A lysine stood out from a helix near the amino terminus of the target, a DUF3168 domain-containing protein from Psychrobacter, and an antibody Fv began with several light-chain residues gathered around it. Every structure and binding effect described here was computed, not measured.

Target: MDASKLIKSVLDPIVAGRVYPLKVPETAAAIVKGKPYIVYTPITSIDITTDDGHTGHERVPIQIDVYATTYGEANDTMKLALKQISNNIEGAAFDGRSPFPDPDLYRQTADIRIWGTIF

Starting Fv: VH: EVKLLESGPGLVAPSESLSITCTISGFARIVKKVSWIRQPPGKGLEWLGVIDKDDDTDFNSLFKSRLSITRDNSKSQVFLEMDSLQTDDTAMYYCAKFGLQEDSDYWGQGTSVTVSS VL: EIVMTQSPKFMSTSIGDRVNITCKATQNIKENLTWYQQKPGQSPQALIFLASERFTGVPARFTGSGSGTDFTLTINNVKSEDLADYFCLQTFQTPYTFGSGTKLEIK

Co-folded model of the target and the binder:
Amino acid sequence: MDASKLIKSVLDPIVAGRVYPLKVPETAAAIVKGKPYIVYTPITSIDITTDDGHTGHERVPIQIDVYATTYGEANDTMKLALKQISNNIEGAAFDGRSPFPDPDLYRQTADIRIWGTIF
Amino acid sequence: EVKLLESGPGLVAPSESLSITCTISGFARIVKKVSWIRQPPGKGLEWLGVIDKDDDTDFNSLFKSRLSITRDNSKSQVFLEMDSLQTDDTAMYYCAKFGLQEDSDYWGQGTSVTVSS
Amino acid sequence: EIVMTQSPKFMSTSIGDRVNITCKATQNIKENLTWYQQKPGQSPQALIFLASERFTGVPARFTGSGSGTDFTLTINNVKSEDLADYFCLQTFQTPYTFGSGTKLEIK
């Protein structure tokens, strides 16, 4: 299962599809202006030992970033994002979240791990 | 394996209320999101609403004023209540968990509800 | 709400044929589409999730394609057990909505 496709599908509903890998592309700049949006960053596989795979799957680390024009909106959107992941992705693990500085917007970041593959 | 099973009254008089129970069995884990769907005879599927693991609900606006969805995790049960039934509420009623991962989509077998005098 | 328009409404085909069933959404739903099969007297069973991913145990002759607003379920090498109704479901936003369905009959 493609972890990027799963996380994007799960988060699409809370921000009307404003969910992007790595960064917002130029073609979406007008779409996200003034609205909360989500960027996710899958960590490309380190050489994961595939020895004992009897439980089957590797967890993919993914950084989730929420951007919004107010602190409260960024915080509330991140709460909804984590709730969506918890409700819809079996076996998801949550490593933490915090606000993070951004020059123009309010940003919340969270680290999760979900079962799946990158590529 | 997760199994869902609906239990309902079968026959309901017009203007009365409907109560259906979805019983979840199989894995020790709770099914996080449970949706209710109905299918009138010979017709398509209509999504009625959903309850999540935190008891937050969302409803189809066409039915929202008449619906209530609740759950009791200690009994592994989810409940659908629908008020003011009419004959066009006659349908097969399902509980389901929609899947976004390879083996995570589950439907009950359905329970038939007929609204008739 | 997002309306899912499904075509054809019914189709009669022969064993071994290739069948295409389409769903069209009234707005961009990205890949948030699930295909279901409902055999007579049974509840729906999922075939495809996220527009193109097969659920475990679904035969490879079932394939899903599309993104955005236009989606296709393809059944290659139709078999007698494929006699069923087929539905799409969008899960991009609530209310979740099903396509109107396609009845597949085998000659």

Numbering ran sequentially along each chain; residues marked heavy or light belong to the antibody, and the rest to the target. The light chain faced that lysine, K5, and the stretch running on to G17, while the heavy chain mainly covered K83 to E90. Each mutant was compared with the template, the best design up to that point.

## Heavy K33Q/E102R

Heavy K33Q/E102R was predicted to be strongly affinity-reducing. Heavy K33 had rested against N87, and heavy E102 had hydrogen-bonded to the M1 backbone. The mutant could not be placed reliably on the target, and neither change could be blamed alone.

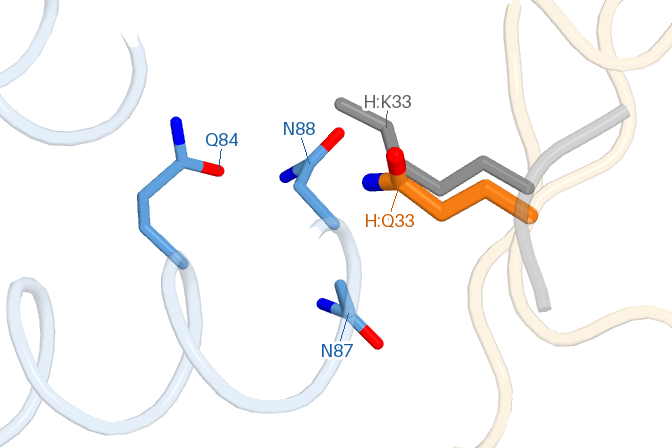
Heavy K33Q near Q84, N87 and N88, with the old side chain gray, the new one orange and target residues blue. Dashes in these pictures mark polar contacts in a single prediction; the text follows the consensus of the predictions, so the two can differ.

## Heavy S104K, light E31Y

The reading for heavy S104K with light E31Y was a large predicted loss in affinity. Heavy S104 had only grazed E90, whereas light E31 had lain against K5 and formed a salt bridge with K8. Both changes made the antibody more positive, but no dependable complex emerged to show whether that mattered.

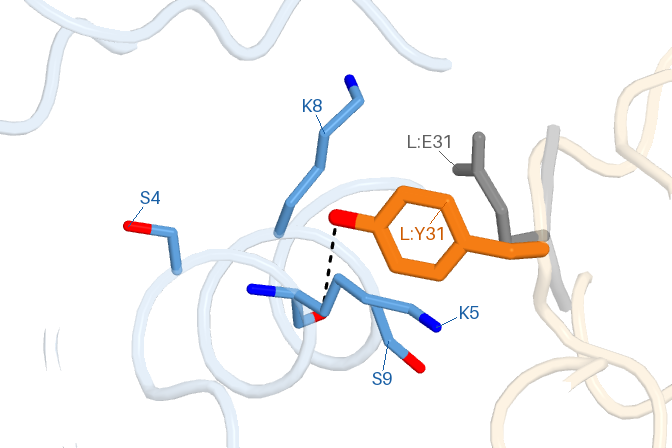
Light E31Y beside S4, K5, K8 and S9.

## Heavy K32Y/S104T

With heavy K32Y/S104T, the antibody was expected to fall far behind the template. Heavy K32 had touched S86 and N87 and hydrogen-bonded to the S86 backbone. A rigid ring might not reproduce that reach, though the binding mode was uncertain and the threonine was never tested alone.

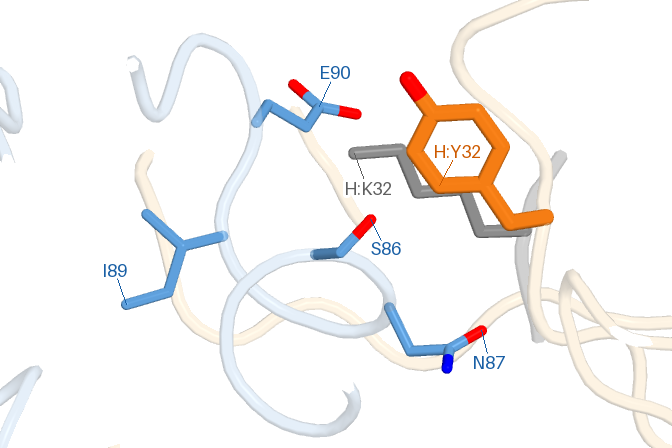
Heavy K32Y beside S86, N87, I89 and E90.

## Heavy Q101V

Heavy Q101V was computed to be affinity-reducing, with no convincing placement. The glutamine in CDR-H3 had fitted against L6 and I89 while hydrogen-bonding to the E90 backbone. Valine, shorter and without a polar tip, probably could not do both jobs.

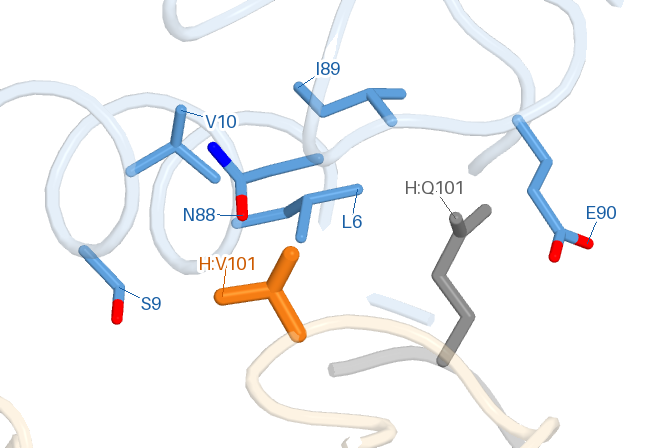
Heavy Q101V, laid onto the earlier pose, among L6, S9, V10, N88, I89 and E90.

## Heavy L100G/E102N

For heavy L100G/E102N, the model suggested a steep loss in affinity and left the orientation unresolved. Heavy L100 had brushed L6, S9, V10 and N88, and heavy E102 had bonded to M1. Glycine may have loosened CDR-H3, but its effect was not separated from the asparagine's.

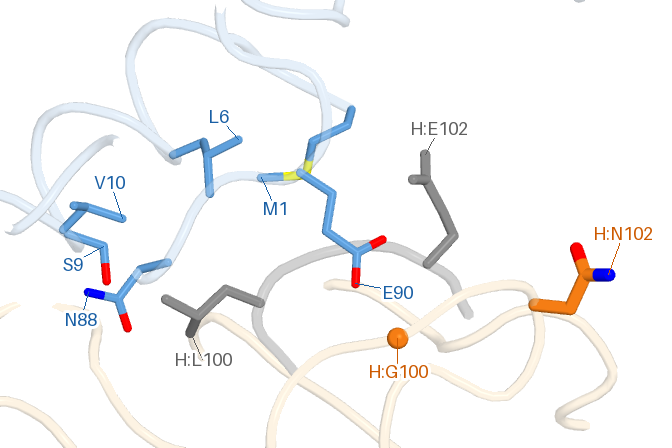
Heavy L100G/E102N, laid onto the earlier pose, near M1, L6, V10 and N88.

## Heavy K32S/K53N/S104R

Carrying heavy K32S/K53N/S104R, the antibody was predicted to underperform the template. Both lysines had lain against S86, and heavy K53 also made a backbone hydrogen bond with N87. Shorter side chains may have left this helix end poorly covered, although the arginine could have contributed and no firm model was obtained.

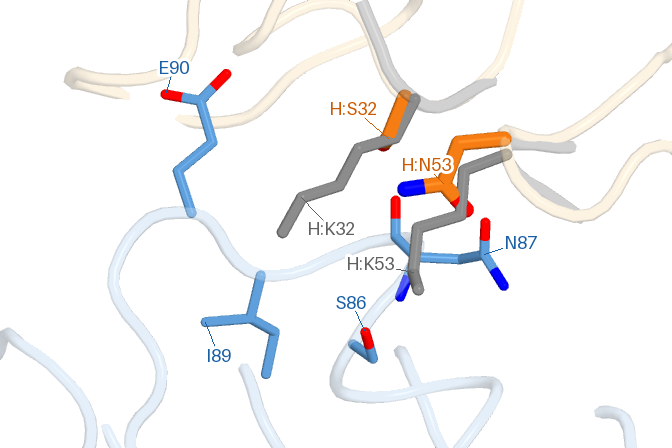
Heavy K32S/K53N, laid onto the earlier pose, beside S86 and N87.

## Light N32K

Light N32K was predicted to be severely affinity-reducing. The asparagine had sat against S9, hydrogen-bonding to it and to D12. The mutant found no well-defined position, which suggested that a long, charged side chain was a poor substitute for a compact amide so close to the helix.

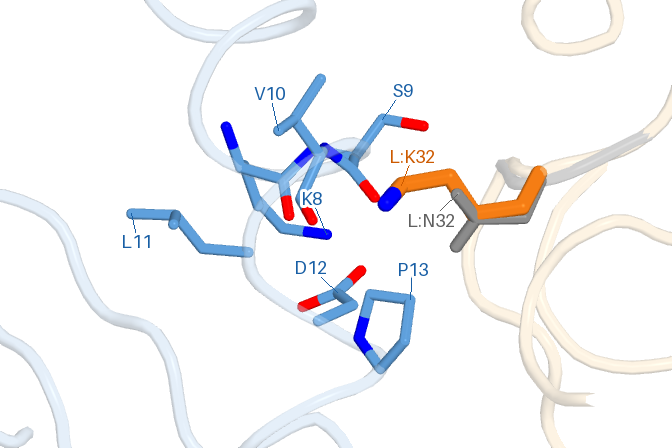
Light N32K, laid onto the earlier pose, near K8, S9, D12 and P13.

## Heavy K32R/K53R

The computed verdict on heavy K32R/K53R was a major loss in affinity. Both changes kept the positive charge, yet the lysines' contacts with S86 and N87 gave way to an uncertain binding mode. Side-chain shape therefore seemed to matter at one position or both.

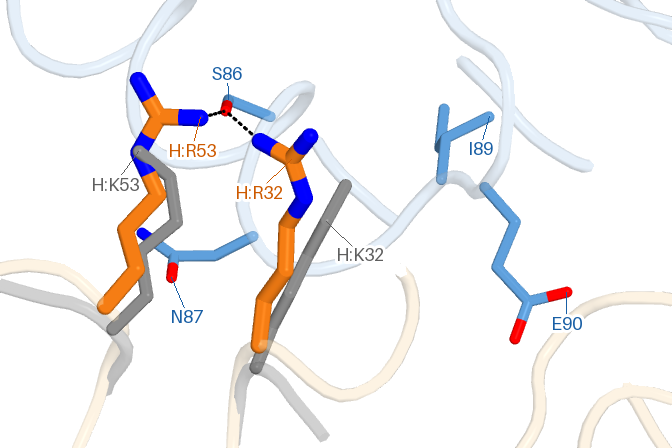
Heavy K32R/K53R beside S86, N87, I89 and E90.

## Heavy E102K, light K30R

With heavy E102K and light K30R, the antibody was expected to outbind the template, and this mutant replaced it. Heavy K102 gave up the bond to M1 and found no steady partner. Light K30 had paired with D12 and bonded to the G17 backbone, but sat near the like-charged K8; the arginine instead lay against D12 and G17 and bonded to the A16 backbone.

Elsewhere, heavy K33 gained a hydrogen bond to N88, light E31 switched its salt bridge from K8 to K5, and light N32 lost its bond to D12 while gaining one to the S9 backbone. Relief of repulsion from K8 may have helped, but neither change was isolated.

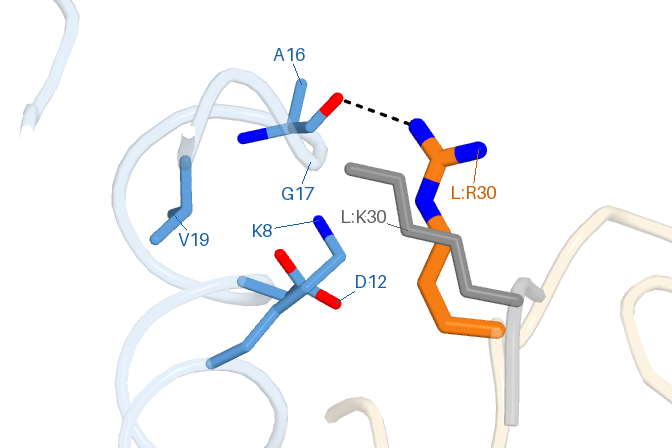
Light K30R among K8, D12, A16, G17 and V19.

## Heavy S104Y

Heavy S104Y was modelled as sharply affinity-reducing, with no trustworthy complex. The serine's faint contact with E90 hardly explained so large an effect; a bulky ring may have crowded the interface or distorted CDR-H3.

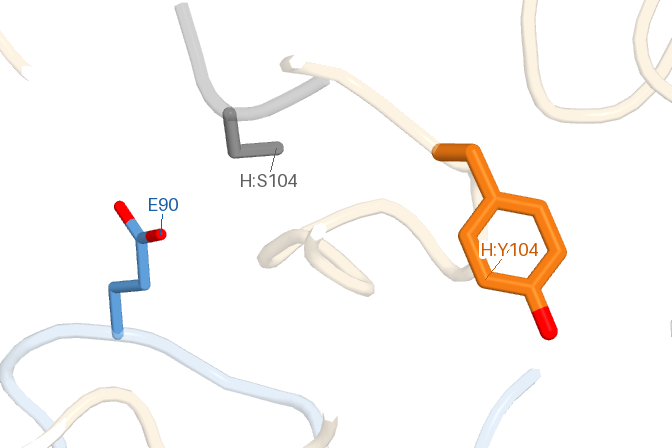
Heavy S104Y, laid onto the earlier pose, near E90.

## Light S52F

The prediction for light S52F was a heavy loss in affinity. The serine had hydrogen-bonded to K5, which a phenyl ring cannot do, and the antibody no longer docked convincingly. The lysine's charged tip apparently needed a polar partner here.

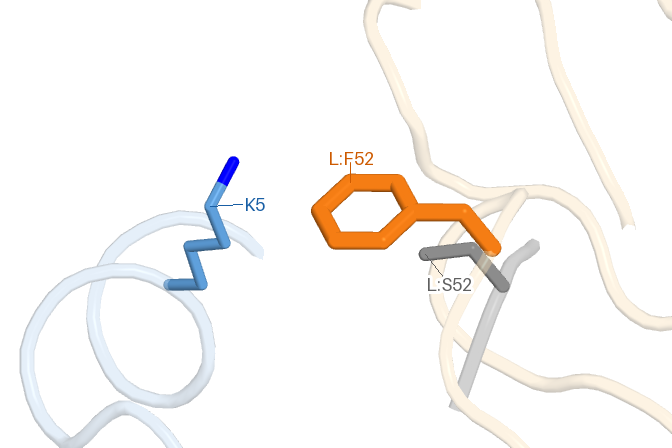
Light S52F beside K5.

## Light L50F/E53D/F92I

With light L50F/E53D/F92I, the antibody was predicted to trail the template badly. Light L50 had contacted K5 and L6, light E53 had formed a salt bridge with K5, and light F92 had covered D12 and P13. Each change kept the chemical class but altered the shape; with no reliable structure, the culprit remained unknown.

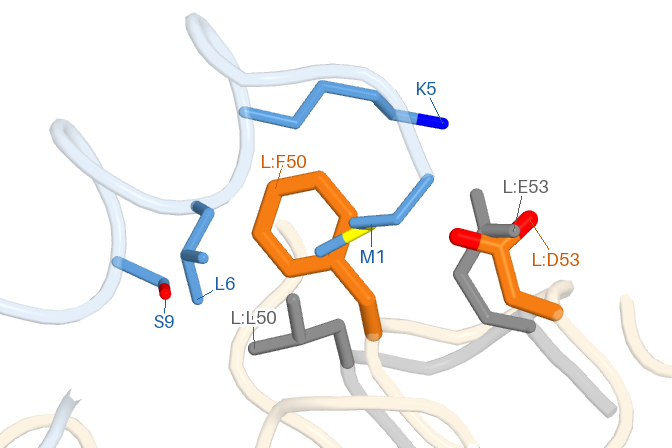
Light L50F/E53D near M1, K5, L6 and S9.

## Heavy K97N/L100K, light F92L

Heavy K97N/L100K with light F92L was computed to be strongly affinity-reducing, and its placement was doubtful. The changes removed heavy K97's salt bridge partnering E90, introduced a charge near the hydrophobic L6 and V10, and took the ring away from D12 and P13. Any of these could have been costly.

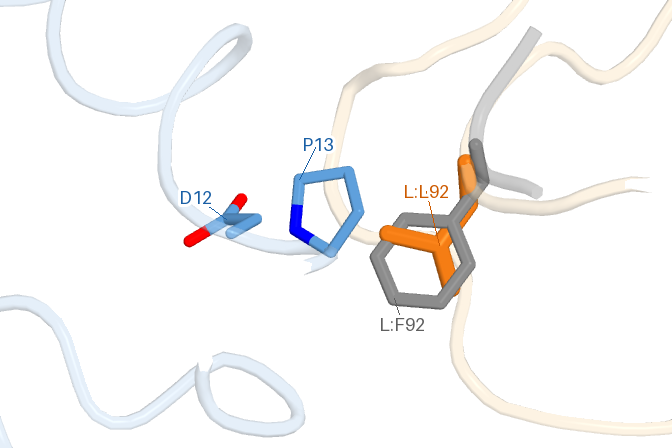
Light F92L beside D12 and P13.

## Light R30G

The reading for light R30G was a predicted gain in affinity, and it entered the template. The arginine's contacts with D12, A16 and G17 dwindled to a slight touch on D12. Light E31 lost its salt bridge with K5, while heavy I30 came to rest on E90. These contacts did not explain the gain; shedding a long cation near K8, or freeing CDR-L1, might have.

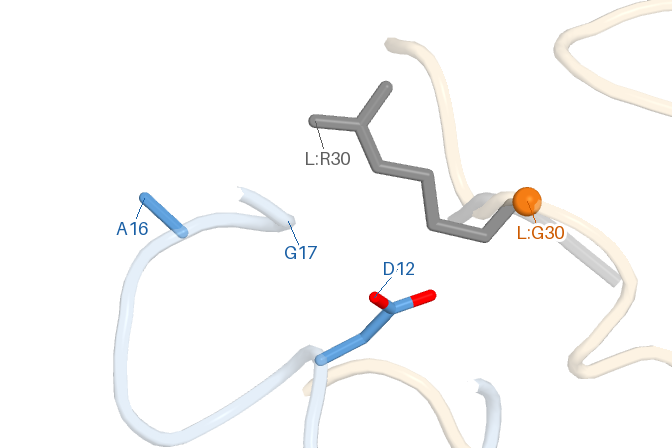
Light R30G near D12, A16 and G17.

## Light E31L/S52N/F92Y

With light E31L/S52N/F92Y, the antibody was expected to bind better than the template, and all three changes were kept. Light L31 lay against K5 as the glutamate had, and light N52 preserved the hydrogen bond to it. Light Y92 covered D12 and P13, where the phenylalanine had most recently touched D12 and A16. The heavy I30 contact and a backbone bond between light L50 and K5 disappeared. Leucine plausibly suited the lysine's aliphatic stem, and tyrosine the proline ring, but credit could not be divided.

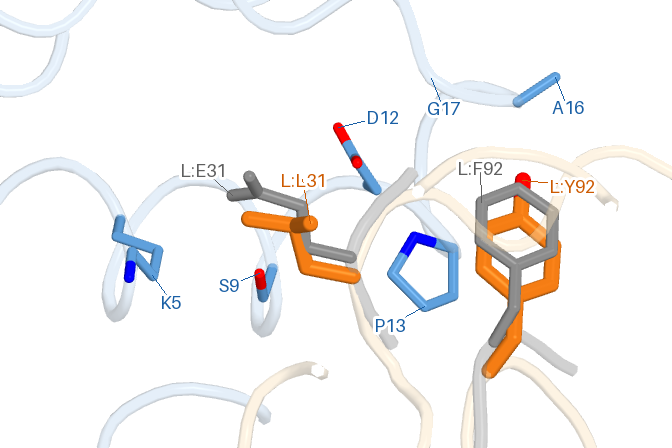
Light E31L/F92Y near K5, S9, D12 and P13.

## Heavy D56E, light L31D

Heavy D56E with light L31D was predicted to be affinity-neutral, and the template stood. Heavy E56 kept the salt bridge with K83, although heavy D54 lost its own. Light D31 lay against K5 without forming an ion pair, and light L50 regained its backbone bond. Both positions seemed tolerant, unless opposing effects had cancelled.

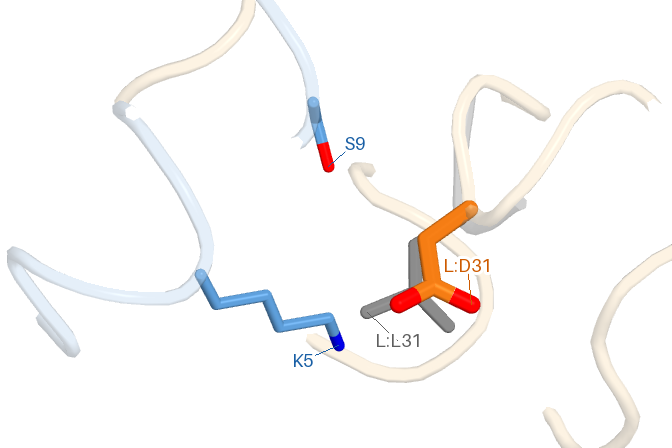
Light L31D beside K5 and S9.

## Light N32D

For light N32D, the model indicated a large loss in affinity. The aspartate still touched and hydrogen-bonded to S9, but the asparagine's bond to the S9 backbone was gone. A carboxylate cannot donate to a backbone carbonyl and might also be repelled by D12. Together with light N32K, this pointed to a preference for a neutral amide.

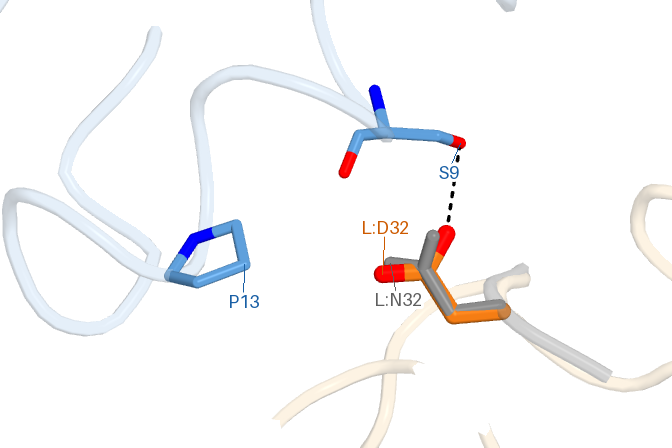
Light N32D beside S9 and P13.

## What the target favored

The best design carried heavy E102K and light K30G/E31L/S52N/F92Y. It had a confidently modelled interface and was predicted to bind far better than the starting antibody.

Final Fv: VH: EVKLLESGPGLVAPSESLSITCTISGFARIVKKVSWIRQPPGKGLEWLGVIDKDDDTDFNSLFKSRLSITRDNSKSQVFLEMDSLQTDDTAMYYCAKFGLQKDSDYWGQGTSVTVSS VL: EIVMTQSPKFMSTSIGDRVNITCKATQNIGLNLTWYQQKPGQSPQALIFLANERFTGVPARFTGSGSGTDFTLTINNVKSEDLADYFCLQTYQTPYTFGSGTKLEIK

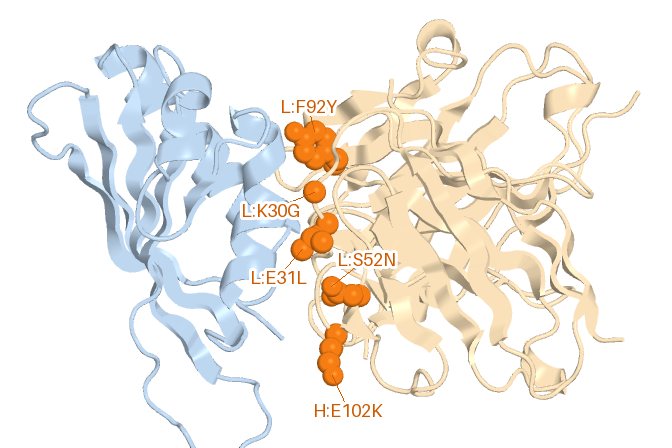
The whole final complex, with the target pale blue, the antibody pale orange and side chains that differ from the start as orange spheres.

On the light chain, the predictions favored enclosing K5 with an acid at light 53, a small polar residue at light 52 and leucine at light 50, with more latitude at light 31. They favored asparagine at light 32 against S9, an aromatic ring at light 92 over D12 and P13, and glycine over a long cation at light 30.

On the heavy chain, the preferred model had acids at heavy 52, 54 and 56 around K83, lysines at heavy 32, 33 and 53 along S86 to N88, and heavy K97 paired with E90, though none of these was tested alone. Glutamine was favored at heavy 101, spanning L6, I89 and E90.

The clearest things to avoid, by these predictions, were either charge at light 32, a phenyl ring at light 52, valine at heavy 101 and a bulky ring at heavy 104.